Swapping residues in a minibinder against an ImmA/IrrE family metallo-endopeptidase

The surface covered here belongs to an ImmA/IrrE family metallo-endopeptidase from Campylobacterales. It is a broad, mostly helical face, with greasy and aromatic side chains broken up by charged ones and a loop along one side. The binder is a 63-residue protein of three helices with a loose N-terminal stretch. Every structure and every binding outcome below was computed; nothing was measured in a lab.

Target sequence: MYSPDYVKATNIAADLLLTIPNIKSGRPINFKAILDNQGIIVKIVPELPVEAQLDPVEKIIKIRQDNMPIQRKFFSIAHELGHWFLHSRDKIRNRYSNCDGDYYFEEQEANAFAAELLMPFNEVAKCIMWGYSVMDLMDRFNVSFEFASIRYDFVSNGIY
Starting binder: MKFSEFGDEKKAAHVKAIEEGLEAAQTDPNAPSYKYVQKYKKLSPEEQKAADERLLKLVFGEE

Co-folded model of the target and the binder:
Amino acid sequence: MYSPDYVKATNIAADLLLTIPNIKSGRPINFKAILDNQGIIVKIVPELPVEAQLDPVEKIIKIRQDNMPIQRKFFSIAHELGHWFLHSRDKIRNRYSNCDGDYYFEEQEANAFAAELLMPFNEVAKCIMWGYSVMDLMDRFNVSFEFASIRYDFVSNGIY
Amino acid sequence: MKFSEFGDEKKAAHVKAIEEGLEAAQTDPNAPSYKYVQKYKKLSPEEQKAADERLLKLVFGEE
């Protein structure tokens, strides 16, 4: 029986972050370096049967326009990049939580990848130790309250 | 402590909590982001595009 490899997913995201300098500049992640290097195009489209989709053959990430504010779209882009770096590139994947076993495990791995890419454990730890609030993390990483709060709590347990 | 040093159940619960929190923002009126999500959904397609444009420049390296 398979389970998600959260450590592998997180480590691959962390290694990728070493190749882009903007995380060290105190700004939210800039996807341009990653997308350009991989030849991937992001499109926000008016209609899509699912929230977001990676087409690995055409190298297109599609995000449904009317779904969510930009912070959620930001997460969705990171999630689909997780599929690109972690998973088979021979088929289109749909982003649903009600997937079959291995498919569901891939969704959880992509979420772990996205979490590290957008809110890197070590950078969040530094922020917390410097006295950042959850609201400060939202601004620093351009993420929703829910994501920032959950990440804050998790990382805080690793500091203390 | 590094992410890898947390117990397996704690890592799994963390990732699951993120997924649940993101869903709650869309569906749970008590979630802090719910009002912002509903406000966004009420925008016209053109207004949604305008609201996104500034942050999309951040995604592609433009401010």

Binder helix 1 ran along target residues Y6, V7, F75, Q108 and the late helix holding F147, I150 and F154. Helix 2 sat over the M68–P69 loop, and helix 3 lay near F31, V42, I44 and K73. Each mutant was built on the best design so far, called the reference, which at first was the starting binder.

1. The first mutant combined A17→I with Q48→H, and predicted binding was unchanged. In helix 1, A17 touched target I150, and so did I17. In helix 3, Q48 lay against D66, while H48 hydrogen-bonded to N67. Elsewhere, binder Y40 lost its hydrogen bonds to Q65 and K73, so gains and losses may have cancelled. The reference stayed.

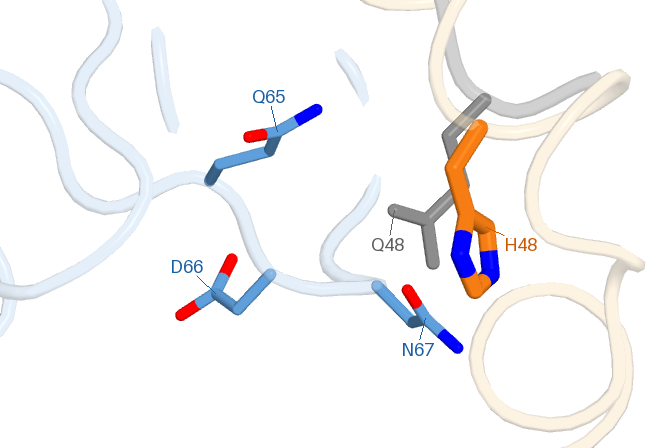
Q48→H near target Q65, D66 and N67, with the old side chain gray, the new one orange and the target blue. Each close-up shows one of several predicted models, with close polar atoms joined by dashes; the text follows the consensus of the predictions, so the two can differ.

2. Next came A12→I, P32→N and S33→H together, a mutant that fell far behind in the prediction. I12 still touched Y6, and N32 kept F145 while its backbone bonded to E146. S33, at the start of helix 2, had held E146 through both backbone and side chain; H33 kept only the backbone bond. That loss may have contributed, but three swaps came at once. The reference stayed.

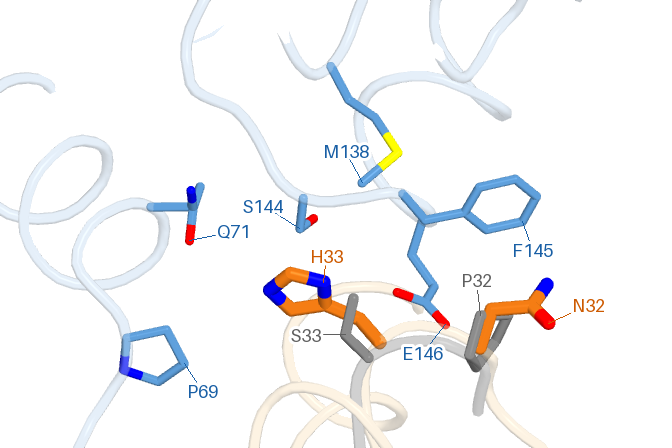
S33→H and P32→N near target S144, F145 and E146.

3. P32→D and F60→V were then tried on the same reference, and predicted binding was greatly reduced. D32 still met F145. F60, late in helix 3, had rested on V42; the smaller V60 lost that contact, though its backbone bonded to K32. Y40 also lost its bonds to Q65 and K73. Lost greasy contact probably hurt, but it hardly explains so large a drop. Neither swap was kept.

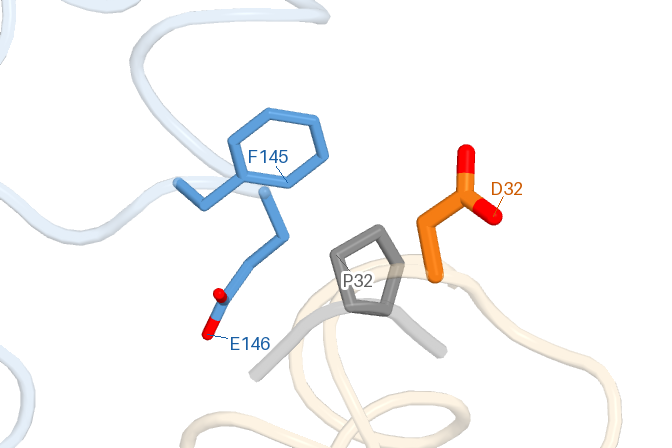
P32→D near target F145 and E146.

4. This mutant paired K11→L with L22→R, both in helix 1, and it came out ahead in the prediction. K11 had touched only V7, whereas L11 reached Y6, V7 and F154. R22 kept L22's contacts with R72 and F75 and added a salt bridge to E51, despite the like charge of R72 nearby. A greasy side chain among greasy neighbors and a positive one facing E51 both make sense, but the credit can't be divided. This became the new reference.

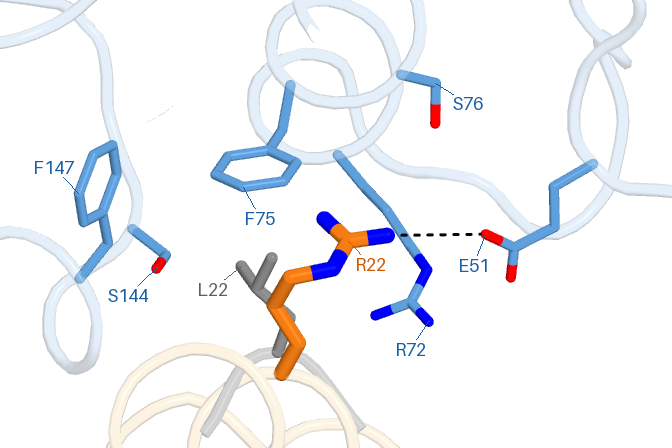
L22→R near target E51, R72 and F75.

5. With D8→P and L58→F, predicted binding was severely diminished. D8, at the start of helix 1, had hydrogen-bonded to the backbone of Y6 and V7, even with the like-charged D5 close by. P8 held nothing, likely because proline's side chain can't hydrogen-bond. F58 also lost L58's contact with P28, so the blame may be shared. The reference from mutant 4 stood.

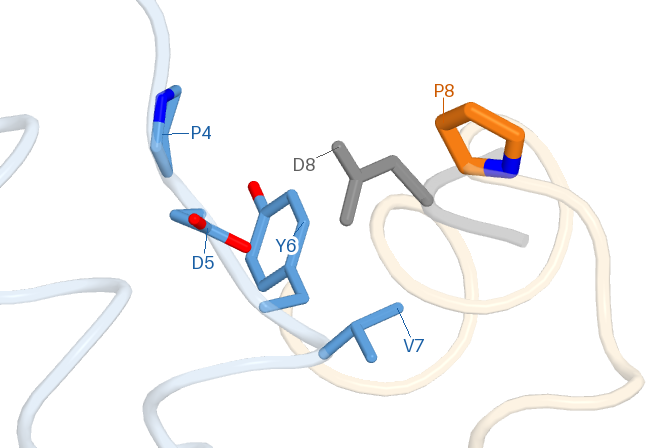
D8→P near target P4, D5, Y6 and V7.

6. F3→V, A12→D and L56→Y went in together, and the prediction put this mutant far behind. F3, in the N-terminal loop, had touched T10, N11, E116 and F121; the smaller V3 kept only T10 and F121. D12 gained a hydrogen bond to Y6, but Y56 lost I44 and I70. The whole binder shifted on the target, so no single swap can be blamed. The reference was unchanged.

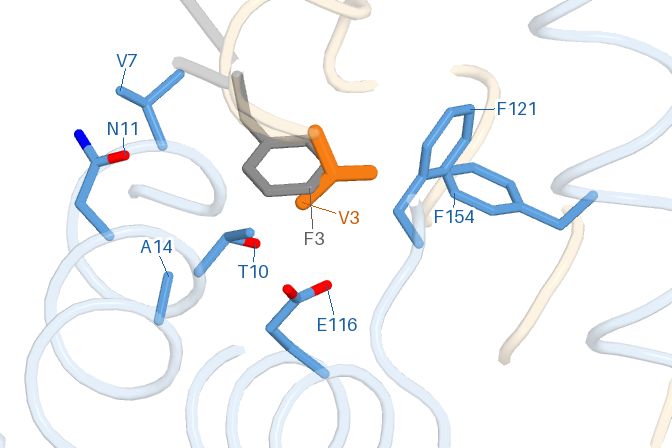
F3→V near target T10, N11, E116 and F121.

7. The swaps here were F3→W, A12→S and Q48→L, and the prediction showed no real difference. W3 kept all of F3's contacts and added F154, which fits one large aromatic standing in for another. S12 hydrogen-bonded to Y6, and L48 sat against D66 and N67. Against that, Y40 lost its bonds to M68 and K73. The reference carried on.

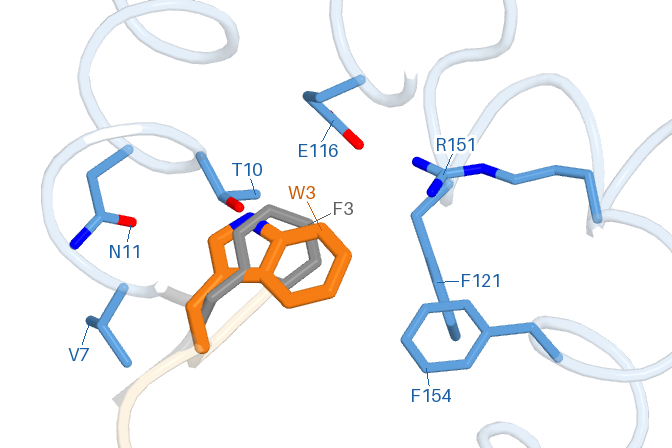
F3→W near target T10, N11, E116, F121 and F154.

8. Q48→S and V59→F followed, and predicted binding was reduced. S48 gained a hydrogen bond to N67. V59, in helix 3, had touched P28, F31 and F74 and paired through its backbone with F31 and K32; F59 kept only F74. The larger ring may have been too bulky there, though Y36 and Y40 also lost hydrogen bonds. Neither swap was carried forward.

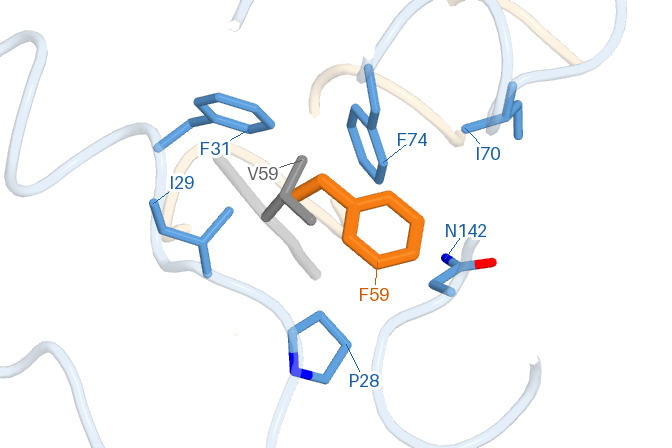
V59→F near target P28, F31 and F74.

9. L11→K, which restored the starting lysine, was joined by G21→L, and this mutant is expected to hurt binding badly. L11 had touched Y6, V7 and F154, while G21 only grazed E146 and I150. The model could not place this mutant reliably, so contacts can't explain the result. Lysine probably suits that greasy patch less well, but the starting design carried it too, and G21→L was never tested alone. The reference held.

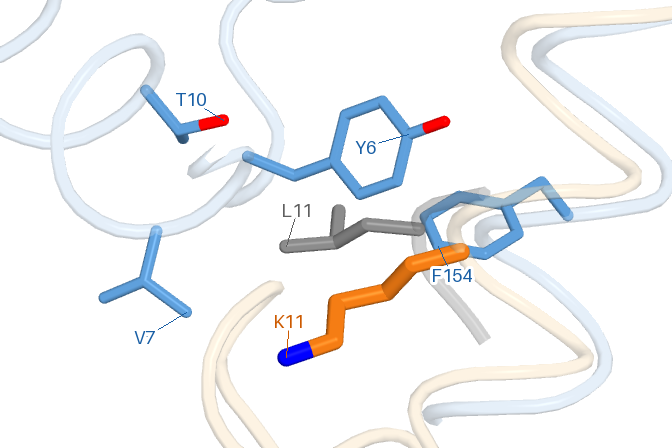
L11→K near target Y6, V7 and F154.

10. Three helix 3 swaps, L56→M, L58→I and F60→N, were made together, and predicted binding was improved. M56 touched V42 and I44 but gave up I70. I58 kept P28 and added F74, a greasy contact that may have helped. N60 dropped F60's contacts with F31, L35 and V42, and only brushed K32. Y36 and Y40 lost hydrogen bonds as well, so the contacts don't fully explain the gain. All three swaps entered the new reference.

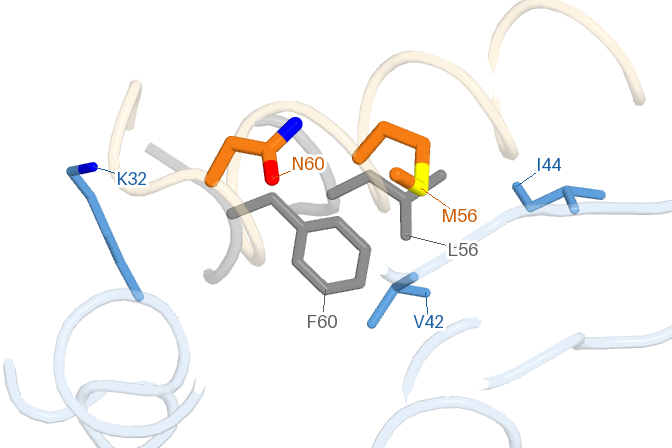
L56→M and F60→N near target K32, V42 and I44, with the old binder laid onto the new pose.

11. F3→M, V15→I and K41→E came next, and the mutant landed behind the reference in the prediction. M3 lost N11 and E116, though it touched F154. I15 matched V15's contacts. K41's backbone had bonded to N67; E41 lost that bond but formed a salt bridge with R72. Methionine has no aromatic ring, so it may be a poor stand-in for F3, yet the swaps can't be separated. The reference stayed put.

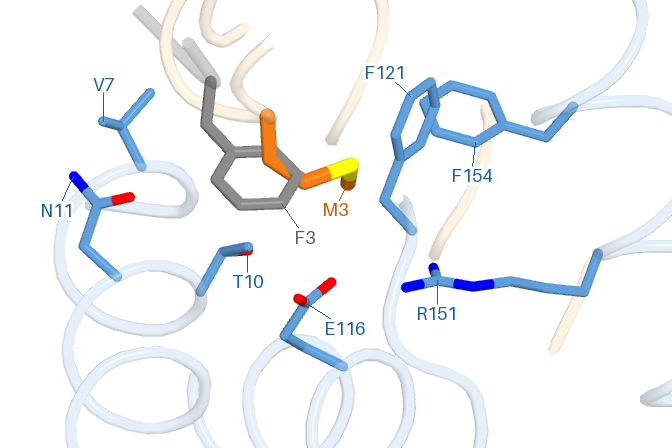
F3→M near target T10, N11, E116, F121 and F154.

12. A12→K and V37→Y left predicted binding unchanged. K12 still touched Y6. V37, in helix 2, had sat on M68 and P69; Y37 kept both and added R72, including a hydrogen bond. Tyrosine can offer both a ring and a polar group, but the extra contact brought no predicted gain. The reference remained.

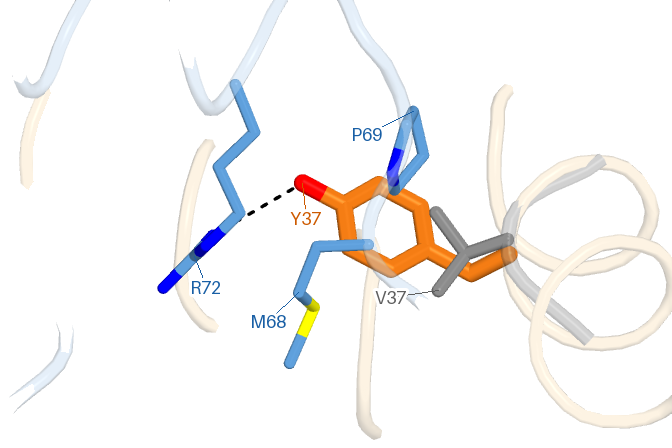
V37→Y near target M68, P69 and R72.

13. D8→K was combined with the same V37→Y, and the outcome was again level with the reference. K8 lost D8's bonds to the backbone of Y6 and V7, and only grazed V7. Y37 again bonded to R72. F6 let go of F121, F154 and G158, while Y36 and Y40 gained hydrogen bonds, which may have made up the difference. Nothing was carried forward.

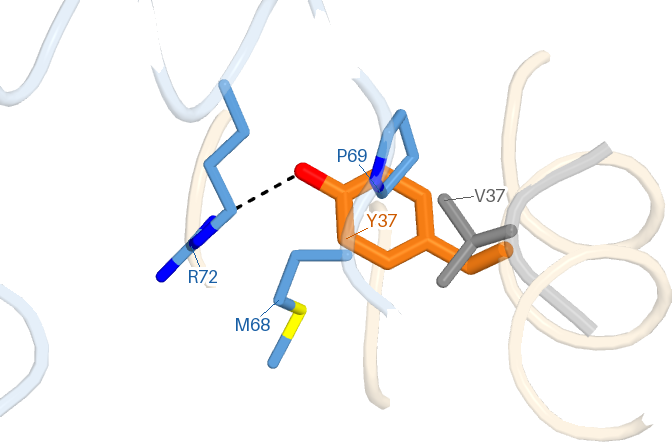
V37→Y, this time alongside D8→K, near target M68, P69 and R72.

14. G7→N and I58→A made a mutant with no predicted change. N7 only grazed V7, just as G7 had. The smaller A58 lost P28 but kept F74, and D52 gained a hydrogen bond to Q65, which may have compensated. The reference was still the one from mutant 10.

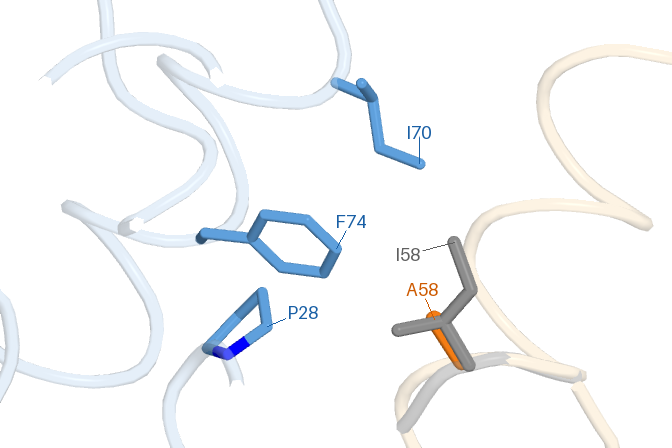
I58→A near target P28, I70 and F74.

15. E19→F and K41→E were predicted to diminish binding. E19, in helix 1, had hydrogen-bonded to N111; F19 touched nothing, as expected of a side chain that can't make that bond. E41 met P69 but lost the backbone bond to N67, and this time formed no salt bridge. D8 also lost its bonds to Y6 and V7. The reference was kept.

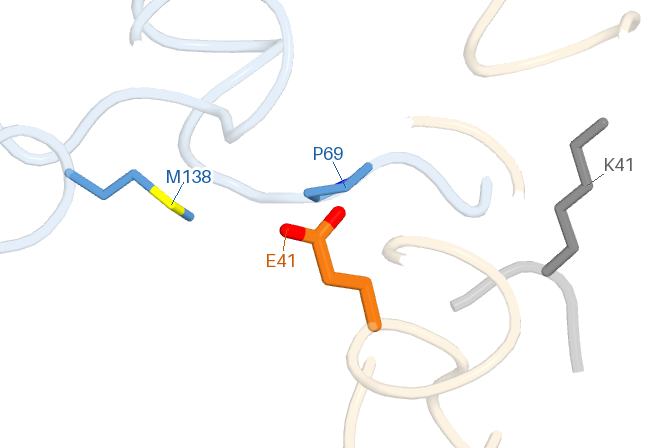
K41→E near target P69 and M138, with the old binder laid onto the new pose.

16. S33→E, Q48→S and V59→N formed a mutant that ranked far behind in the prediction. E33 bonded to the backbone of F145 but put a negative charge beside E146. S48 bonded to N67. N59 kept the backbone pairing with K32 but lost F31 and V42. Like charges at one site and a polar group at a greasy one probably both hurt. No swap was adopted.

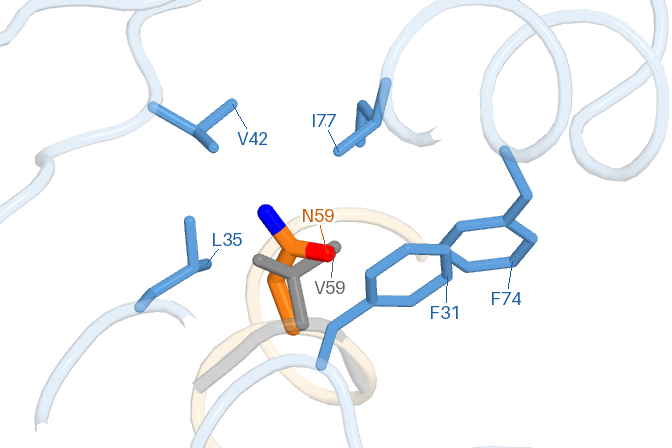
V59→N near target F31, V42 and F74.

17. Finally, K10→L and Q48→I were tried, and predicted binding was reduced. L10 grazed F154 much as K10 had. I48 still touched N67 but lost Q48's hydrogen bond to the backbone of D66, which a greasy side chain can't make. P32 also lost E146, and L55 lost I44. The reference stood.

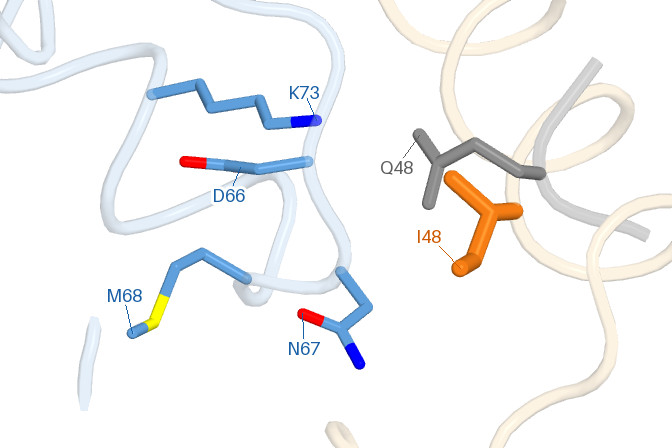
Q48→I near target D66, N67 and M68.

The best design overall was therefore mutant 10, which carries K11→L, L22→R, L56→M, L58→I and F60→N and is predicted to bind better than the starting binder.

Final binder: MKFSEFGDEKLAAHVKAIEEGREAAQTDPNAPSYKYVQKYKKLSPEEQKAADERLMKIVNGEE

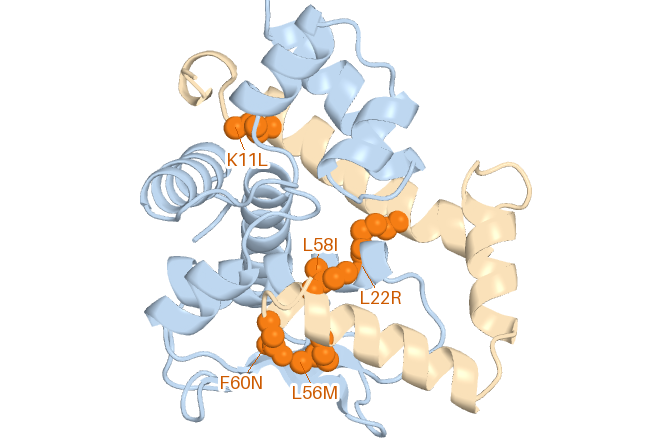
The whole final complex, with the target pale blue, the binder pale orange and the side chains that differ from the start as orange spheres.

What does this target want from a binder? The predictions favor a large aromatic at position 3, against T10, N11, E116 and F121: W held level, while V and M appeared only in losing mutants. They favor a greasy residue at 11, facing Y6, V7 and F154, and a positive one at 22, facing E51, though these two arrived together. Position 59 favors a mid-sized greasy side chain such as V near F31; F and N both came in losing mutants, each alongside Q48→S.

At 33, a small hydrogen-bonding serine suits E146, and glutamate's like charge is best avoided. Keep K41, since both mutants with E41 lost ground, though never with that swap alone. Avoid proline at 8, where lysine was tolerated. M56, I58 and N60 are favored as a set, and A58 was also tolerated. Positions 12 and 37 look forgiving: S or K at 12 and Y at 37 changed little. Most losing swaps came in company, so treat these as leads to test one at a time.